# Fitting a minibinder to serine acetyltransferase

This site on serine acetyltransferase from Actinomycetes poses a mixed chemical problem. Its strands and loops display valines, isoleucines and a proline among asparagines, arginines and exposed backbone. A binder has to cover the greasy parts without leaving polar groups buried and unpaired.

The target sequence: MNASGSQDAESYPSTGKCSLTERGPWWPEFLEDLGRYRAHHGGSTIKPLLLEQGLWALLQYRWASGIHRRGSTGPAGVVLGLVAVLTQKITEIVTGISLPAEAQLFAGQYIGHFGPTVVNKDAVIGAGCNISQGVSIGISGRGARRGCPVIGPRVYIGANAVVAGPITVGADVVIAANSLVNRDVPEATTVVGVPAIVVSSNGTAGMGLHQRPRR

The starting minibinder, 94 residues forming three helices and a tail: SSEEIKELLAKLYKEQQELLAQLKKGGSDKEKIERQVKVTGVSYLIFLIENGKDPNAAKKEVEKKIEEFYKEAMEALEKGDTDYWFGPYDDIEV

The two are predicted to dock like this:
Amino acid sequence: MNASGSQDAESYPSTGKCSLTERGPWWPEFLEDLGRYRAHHGGSTIKPLLLEQGLWALLQYRWASGIHRRGSTGPAGVVLGLVAVLTQKITEIVTGISLPAEAQLFAGQYIGHFGPTVVNKDAVIGAGCNISQGVSIGISGRGARRGCPVIGPRVYIGANAVVAGPITVGADVVIAANSLVNRDVPEATTVVGVPAIVVSSNGTAGMGLHQRPRR
Amino acid sequence: SSEEIKELLAKLYKEQQELLAQLKKGGSDKEKIERQVKVTGVSYLIFLIENGKDPNAAKKEVEKKIEEFYKEAMEALEKGDTDYWFGPYDDIEV
Repeated sequence: MNASGSQDAESYPSTGKCSLTERGPWWPEFLEDLGRYRAHHGGSTIKPLLLEQGLWALLQYRWASGIHRRGSTGPAGVVLGLVAVLTQKITEIVTGISLPAEAQLFAGQYIGHFGPTVVNKDAVIGAGCNISQGVSIGISGRGARRGCPVIGPRVYIGANAVVAGPITVGADVVIAANSLVNRDVPEATTVVGVPAIVVSSNGTAGMGLHQRPRR
Repeated sequence: SSEEIKELLAKLYKEQQELLAQLKKGGSDKEKIERQVKVTGVSYLIFLIENGKDPNAAKKEVEKKIEEFYKEAMEALEKGDTDYWFGPYDDIEV
């Protein structure tokens, strides 16, 4: 819950733990995603639904993830699971974007353009992130240092960036295009390169990436 | 000058793609670090210019940062810490 004196109706929650807390119902999460796309389309709802492959992938992901989190059993659960797998594969073919139902994408994501964009099932991506085309988020490392990233809220991930390993990317980080992020990134910074290095303490604040159109 | 910036960025993006492709080449650990330093330098230059920094000023800032980066990378190599520079890049599972 935002404090009343610091309400930013154009930003996602800025509390220290909100992005890594419990997931809500799938439909409200999708509406937050849609809001991000509406902001890029002058408030239009129909245009992004028809034209944005990222939104198509998010729609399928939100529904499938909702089913996955419920853990339904019995004949209806089996049918829903089969439909989720089928629709995921169809969505991957038409968009090039892979968002496994097991991955934890919090609300309000913006996935730019179309794939190839691949997210590992163990990834955690905080609320209000921008994920550009060609991004890979995956497992890396060896032995005890093997794992998948936890990405904070309001992060911008530039085109063709790779985020890998048992690392934490802080809130409000900018990851420049073509960067490889394999180390923890402090919040509100910009990282560039292979491997990515911190080059600025100017994060995503003020870039307008987190805004939603008013209804 | 806006056309000059666009032409410069196009050249830098092409250089970046060439350098990224070279990261996959074999060679000594020092040679791999030098390739990484080069691609990071170009990437940072692109970032600065796209954010409105004068190209000559951006070049100087990049040169300073890249020198620091190279020293850090060579220290890691001397300590045998190759996971930061090579392992995650070569072994990513999506």

Every structure and outcome here reflects a computer's prediction of the interface, not a lab measurement. Each design is built on, and compared with, the best so far, called the current lead.

## 1. Gly87→Ile

Does Gly87→Ile in the binder's tail improve binding? Yes, the prediction is an improvement.

Glycine makes no lasting contact, whereas isoleucine rests against the target's Leu180, Asn182 and Pro195. It probably helps by covering nonpolar surface, and may also stiffen the tail. This design becomes the current lead.

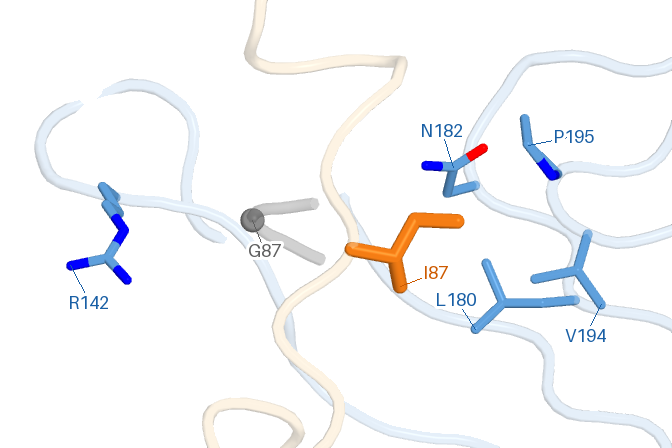
Gly87→Ile, with the old residue in gray, the new in orange, and target residues Arg142, Leu180, Asn182, Val194 and Pro195 in blue. Only one of the repeated predictions is pictured each time, with dashes for its possible hydrogen bonds; the description keeps to bonds found in a majority of the models.

## 2. Lys38→Pro

Which way does Lys38→Pro in the second helix shift affinity? Sharply downward, in the prediction.

Neither residue holds on to the target, so contacts don't explain the drop. Proline lacks the backbone hydrogen a helix needs, and probably distorts this one beside the binder's interface residues Val39 and Thr40. Lysine stays.

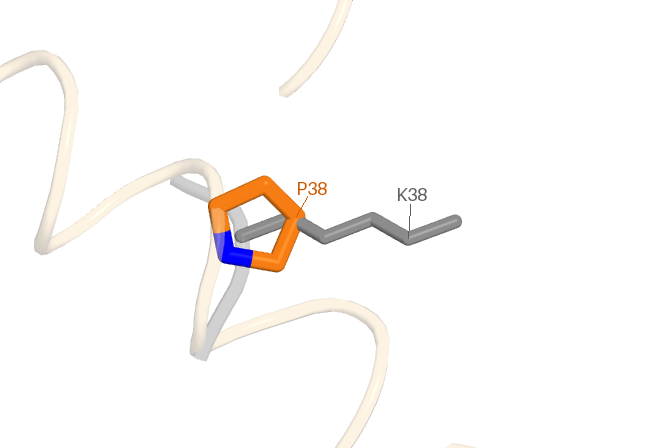
Lys38→Pro, with no target residue near enough to draw.

## 3. Phe86→Leu

Does Phe86→Leu in the tail reduce affinity? No, predicted affinity increases.

Neither side chain engages the target steadily, but the binder's nearby Tyr84 gains a hydrogen bond to the backbone of target Ala196. The smaller residue may let the tail settle differently. Leucine is carried forward.

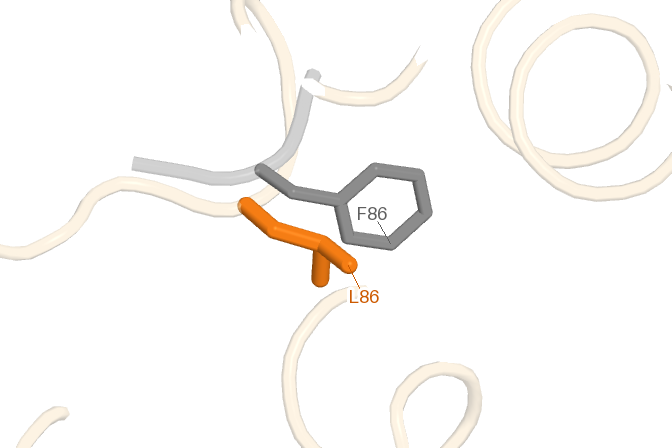
Phe86→Leu, with no target residue in range.

## 4. Val94→Ala

Does Val94→Ala at the tail's tip reduce binding? Yes, modelled binding weakens.

Alanine keeps the contact with target Val118 and the backbone hydrogen bond to Asn120. However, the binder's Ile92 and Glu93 lose their packing against target Gly138 and Ile139, which may outweigh a new salt bridge from binder Asp91 to target Arg142. Valine stays.

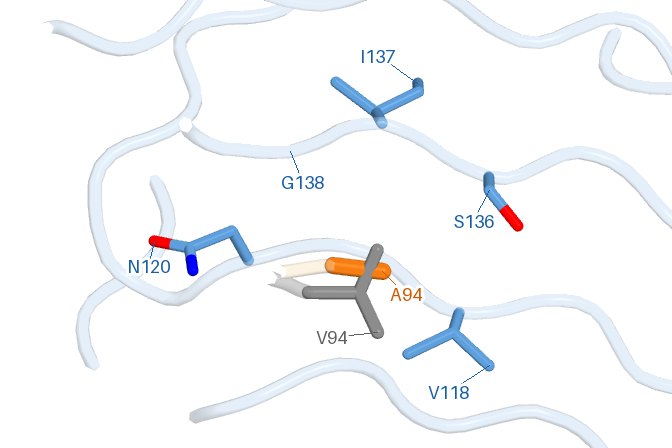
Val94→Ala beside target Val118, Asn120 and Gly138.

## 5. Phe47→Tyr

Is Phe47→Tyr in the second helix an improvement? No, predicted binding is about the same.

Both rings cover the target's Thr190, Val192 and Val199, and tyrosine turns a packing contact with Ser200 into a hydrogen bond. That bond may only repay the cost of taking the hydroxyl out of water. The current lead stands.

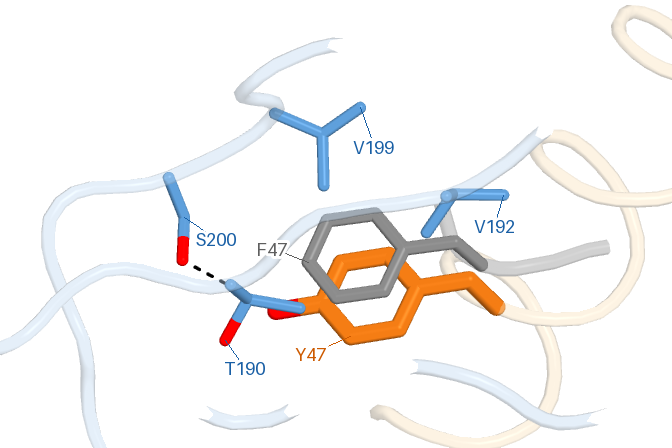
Phe47→Tyr against target Thr190, Val192, Val199 and Ser200.

## 6. Asp83→Asn

Where does Asp83→Asn in the tail send affinity? Predicted affinity falls.

Both residues merely graze target Asn182, so the contacts offer no clear cause. Losing a negative charge near the target's arginines may matter, since Asp83 pairs with target Arg142 in the starting design. Aspartate is retained.

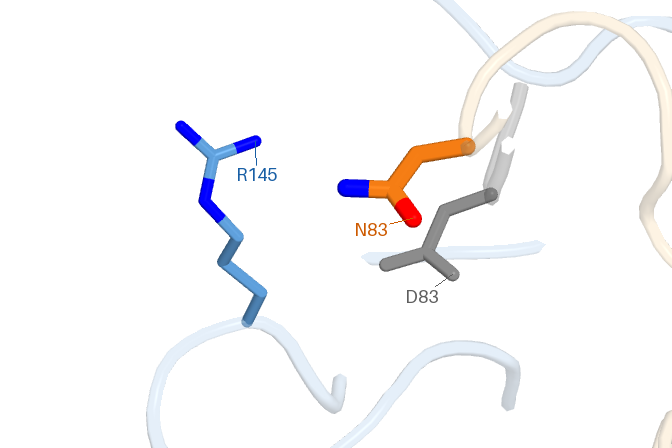
Asp83→Asn near target Arg145.

## 7. Tyr44→Gln

Does Tyr44→Gln in the second helix lower affinity? Yes, computed affinity decreases.

Tyrosine leans on target Val199. Glutamine keeps that contact, reaches Val192 and Ile197, and hydrogen-bonds to the Val192 backbone. Meanwhile, binder Lys65 and Ile87 lose target Ile197 and Leu180, respectively. An aromatic ring may suit this hydrophobic patch better than an amide, despite touching fewer residues. Tyrosine stays.

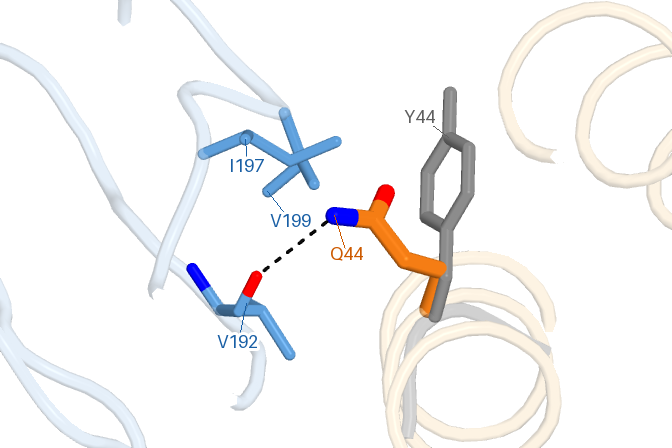
Tyr44→Gln facing target Val192, Ile197 and Val199.

## 8. Leu20→Phe and Glu93→Met

Do Leu20→Phe in the first helix and Glu93→Met in the tail reduce binding? Yes, together they are predicted to weaken it.

Phenylalanine keeps the contact with target Asn178 and adds Val194, which binder Leu23 gives up. Methionine preserves backbone pairing with target Ile139 but loses the packing there, the backbone hydrogen bond to Asn120 and the salt bridge to Arg146. Those losses are a plausible cause, though neither substitution is tested alone. Both are dropped.

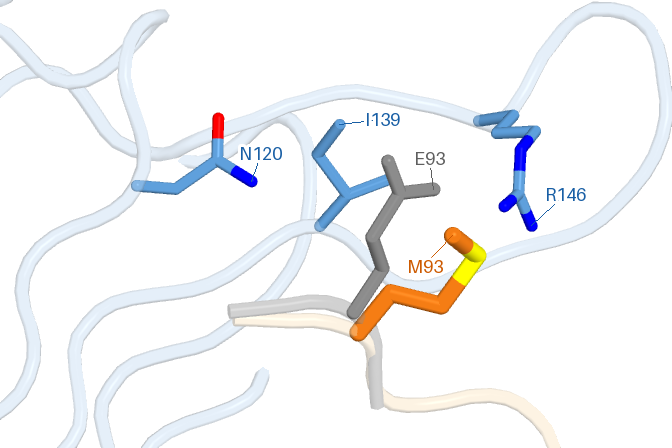
Glu93→Met beside target Asn120, Ile139 and Arg146.

## 9. Glu72→Asp

Does Glu72→Asp in the third helix improve binding? No, modelled binding is neither better nor worse.

The shorter acid loses glutamate's salt bridge to target Arg183. That pair apparently contributes little, as is common where water competes for the charges. The current lead keeps glutamate.

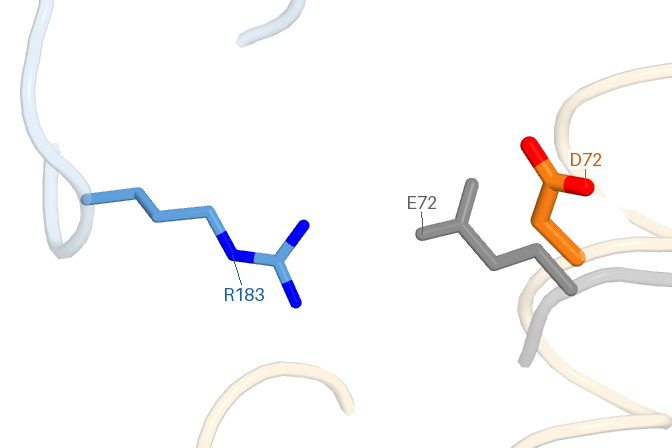
Glu72→Asp near target Arg183.

## 10. Leu20→Pro

In which direction does Leu20→Pro move affinity? It is expected to drop.

Leucine sits against target Asn178, while proline only brushes it, and binder Val94 loses its backbone hydrogen bond to target Asn120. Proline probably disturbs the first helix as well as covering less surface. Leucine remains.

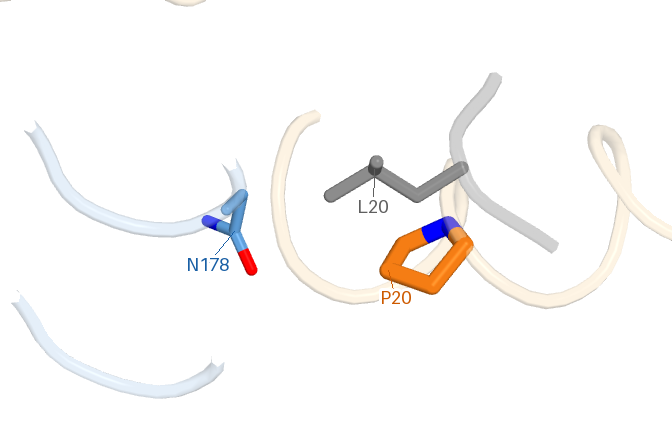
Leu20→Pro beside target Asn178.

## 11. Phe47→Leu and Lys53→Glu

Do Phe47→Leu in the second helix and Lys53→Glu in the following loop reduce affinity? No, predicted affinity rises.

Leucine retains target Val192 but gives up Thr190, Val199 and Ser200, and binder Tyr44 now reaches Val192 too. Position 53 makes no stable contact either way. Better packing around Tyr44 or a more favorable overall charge could be responsible, but the effects cannot be separated. Both substitutions join the current lead.

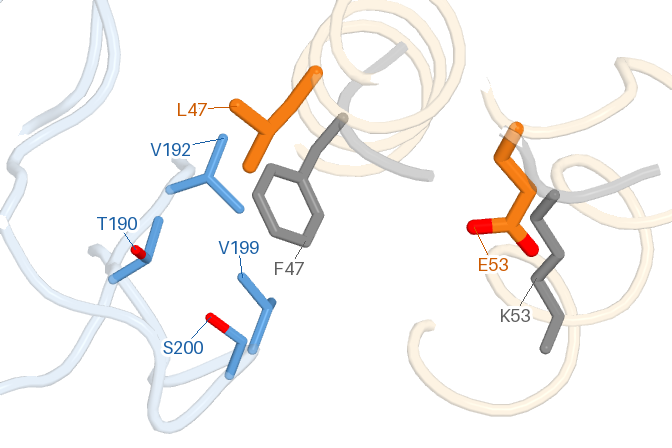
Phe47→Leu and Lys53→Glu, with target Thr190, Val192, Val199 and Ser200.

## 12. Asp90→Glu

Does Asp90→Glu in the tail weaken binding? No, computed binding holds.

Neither acid has a steady partner on the target, and the charge is preserved, so the extra length probably matters little. Binder Ile92 picks up target Gly138 without evident benefit. Aspartate stays.

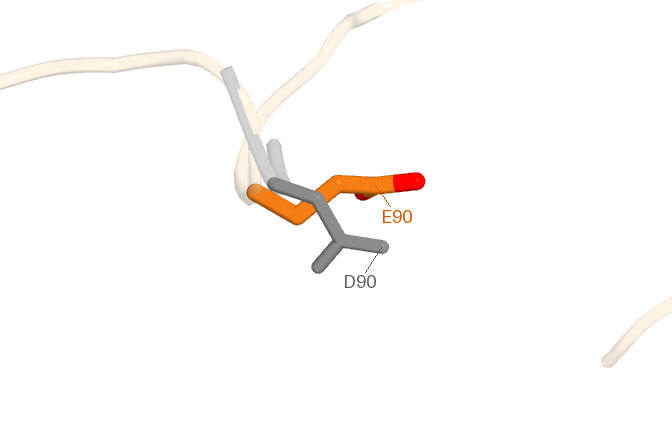
Asp90→Glu, with no target residue close enough to show.

## 13. Asp91→Asn

Does Asp91→Asn in the tail make a better binder? No, predicted binding is essentially level.

Aspartate only skims the target. Asparagine hydrogen-bonds to target Ser140, Arg146 and the Gly141 backbone, while binder Glu93 loses its packing against target Ile139. The new bonds may simply replace bonds to water. The substitution is not kept.

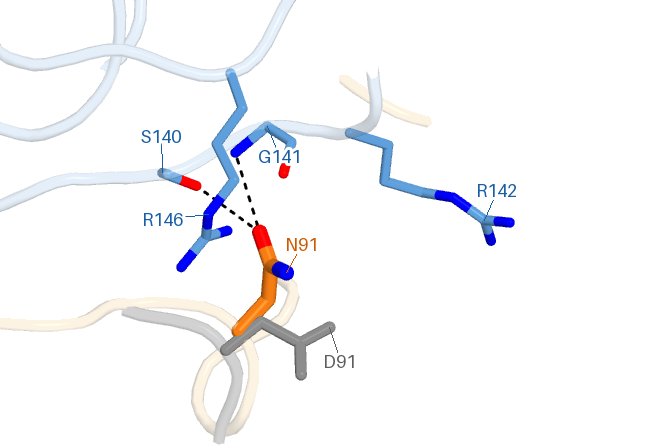
Asp91→Asn among target Ser140, Gly141, Arg142 and Arg146.

## 14. Tyr44→Arg

Which way does Tyr44→Arg push affinity? Modelled affinity falls steeply.

Tyrosine covers target Val192 and Val199, whereas arginine reaches only Val199. Placing a charge against these valines is probably costly. Together with the glutamine result, this suggests that the position needs a large, mostly nonpolar face. Tyrosine is retained.

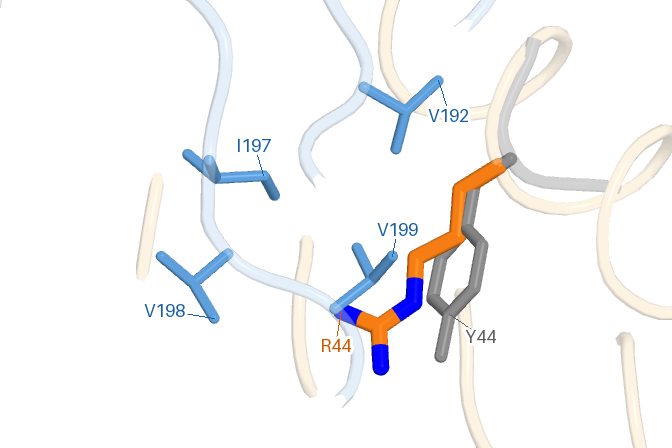
Tyr44→Arg facing target Val192, Ile197, Val198 and Val199.

## 15. Asp91→Leu

Does Asp91→Leu cost affinity? No, predicted affinity seems steady.

Leucine lies against target Arg142, which aspartate only grazes, and binder Glu93 again loses its packing with target Ile139. An acid, an amide and a hydrocarbon all fare alike here, suggesting a tolerant position. The current lead is unchanged.

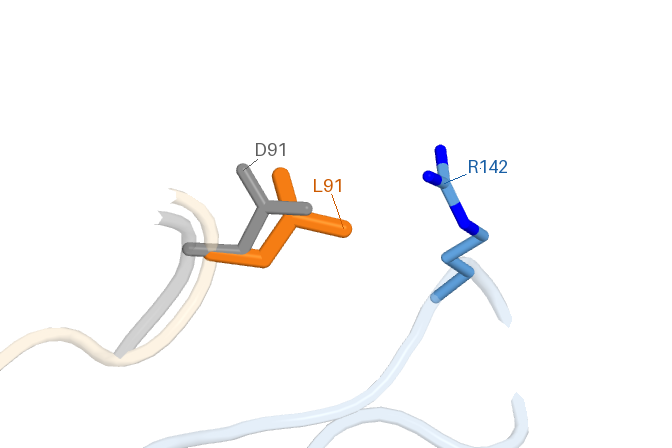
Asp91→Leu beside target Arg142.

## 16. Gln36→Arg

Does Gln36→Arg in the second helix reduce binding? No, binding is expected to hold.

Arginine still touches target Val194 but lacks glutamine's hydrogen bond to its backbone. That bond may be dispensable, or offset by the accompanying shifts in tail packing. Glutamine stays.

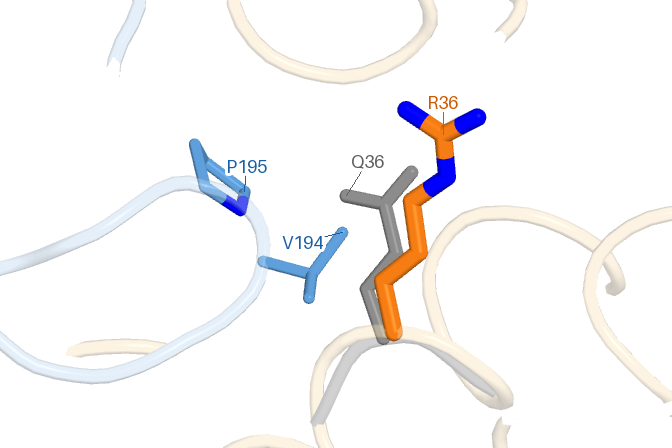
Gln36→Arg near target Val194 and Pro195.

## 17. Val94→Ala

Does Val94→Ala improve binding now that the current lead carries Leu47 and Glu53? No, predicted binding is about the same.

Alanine again preserves the contacts with target Val118 and Asn120. Binder Glu93 loses its packing with target Ile139, but this time Ile92 gains target Val162. Since the same substitution fared worse in design 4, its cost seems to depend on the rest of the binder. Valine stays.

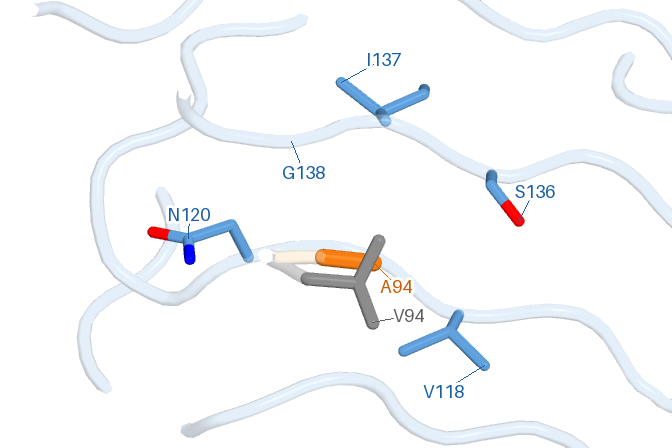
Val94→Ala with target Val118, Asn120 and Ser136.

## What this target wants

The best overall is design 11, which carries Gly87→Ile, Phe86→Leu, Phe47→Leu and Lys53→Glu and is predicted to bind far better than the start, with a confidently modelled interface.

Its sequence: SSEEIKELLAKLYKEQQELLAQLKKGGSDKEKIERQVKVTGVSYLILLIENGEDPNAAKKEVEKKIEEFYKEAMEALEKGDTDYWLIPYDDIEV

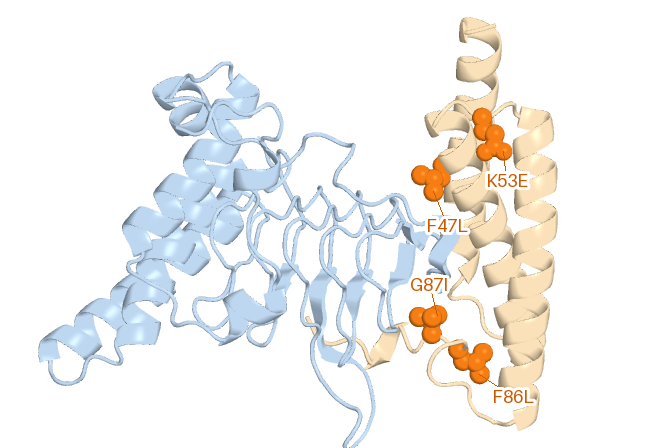
The final complex, with the target in pale blue, the binder in pale orange and the substituted side chains as orange spheres.

The predictions favor nonpolar cover for the target's stretch from Val192 to Val199. On the binder, Leu23 and Val39 meet target Val194, Phe69 and Trp85 meet Pro195, and Tyr44 and Leu47 share Val192. Tyrosine is preferred at position 44, while position 47 need not be aromatic. In the tail, they favor isoleucine at 87, against target Leu180 and Pro195, and leucine at 86, which seems to act indirectly.

Polar contacts frame this patch. Binder Gln16 hydrogen-bonds to target Asn178, and binder Thr40, Lys65 and Tyr84 bond to the target's backbone. Acids appear preferable at binder positions 83 and 93, which pair with target Arg145 and Arg146 in the final complex, although the evidence for Glu93 comes from a double substitution.

The predictions argue against proline in the interface helices and against glutamine or arginine at position 44. Extra hydrogen bonds at positions 47 and 91 bring no computed gain, so a new contact alone is weak evidence of a better design.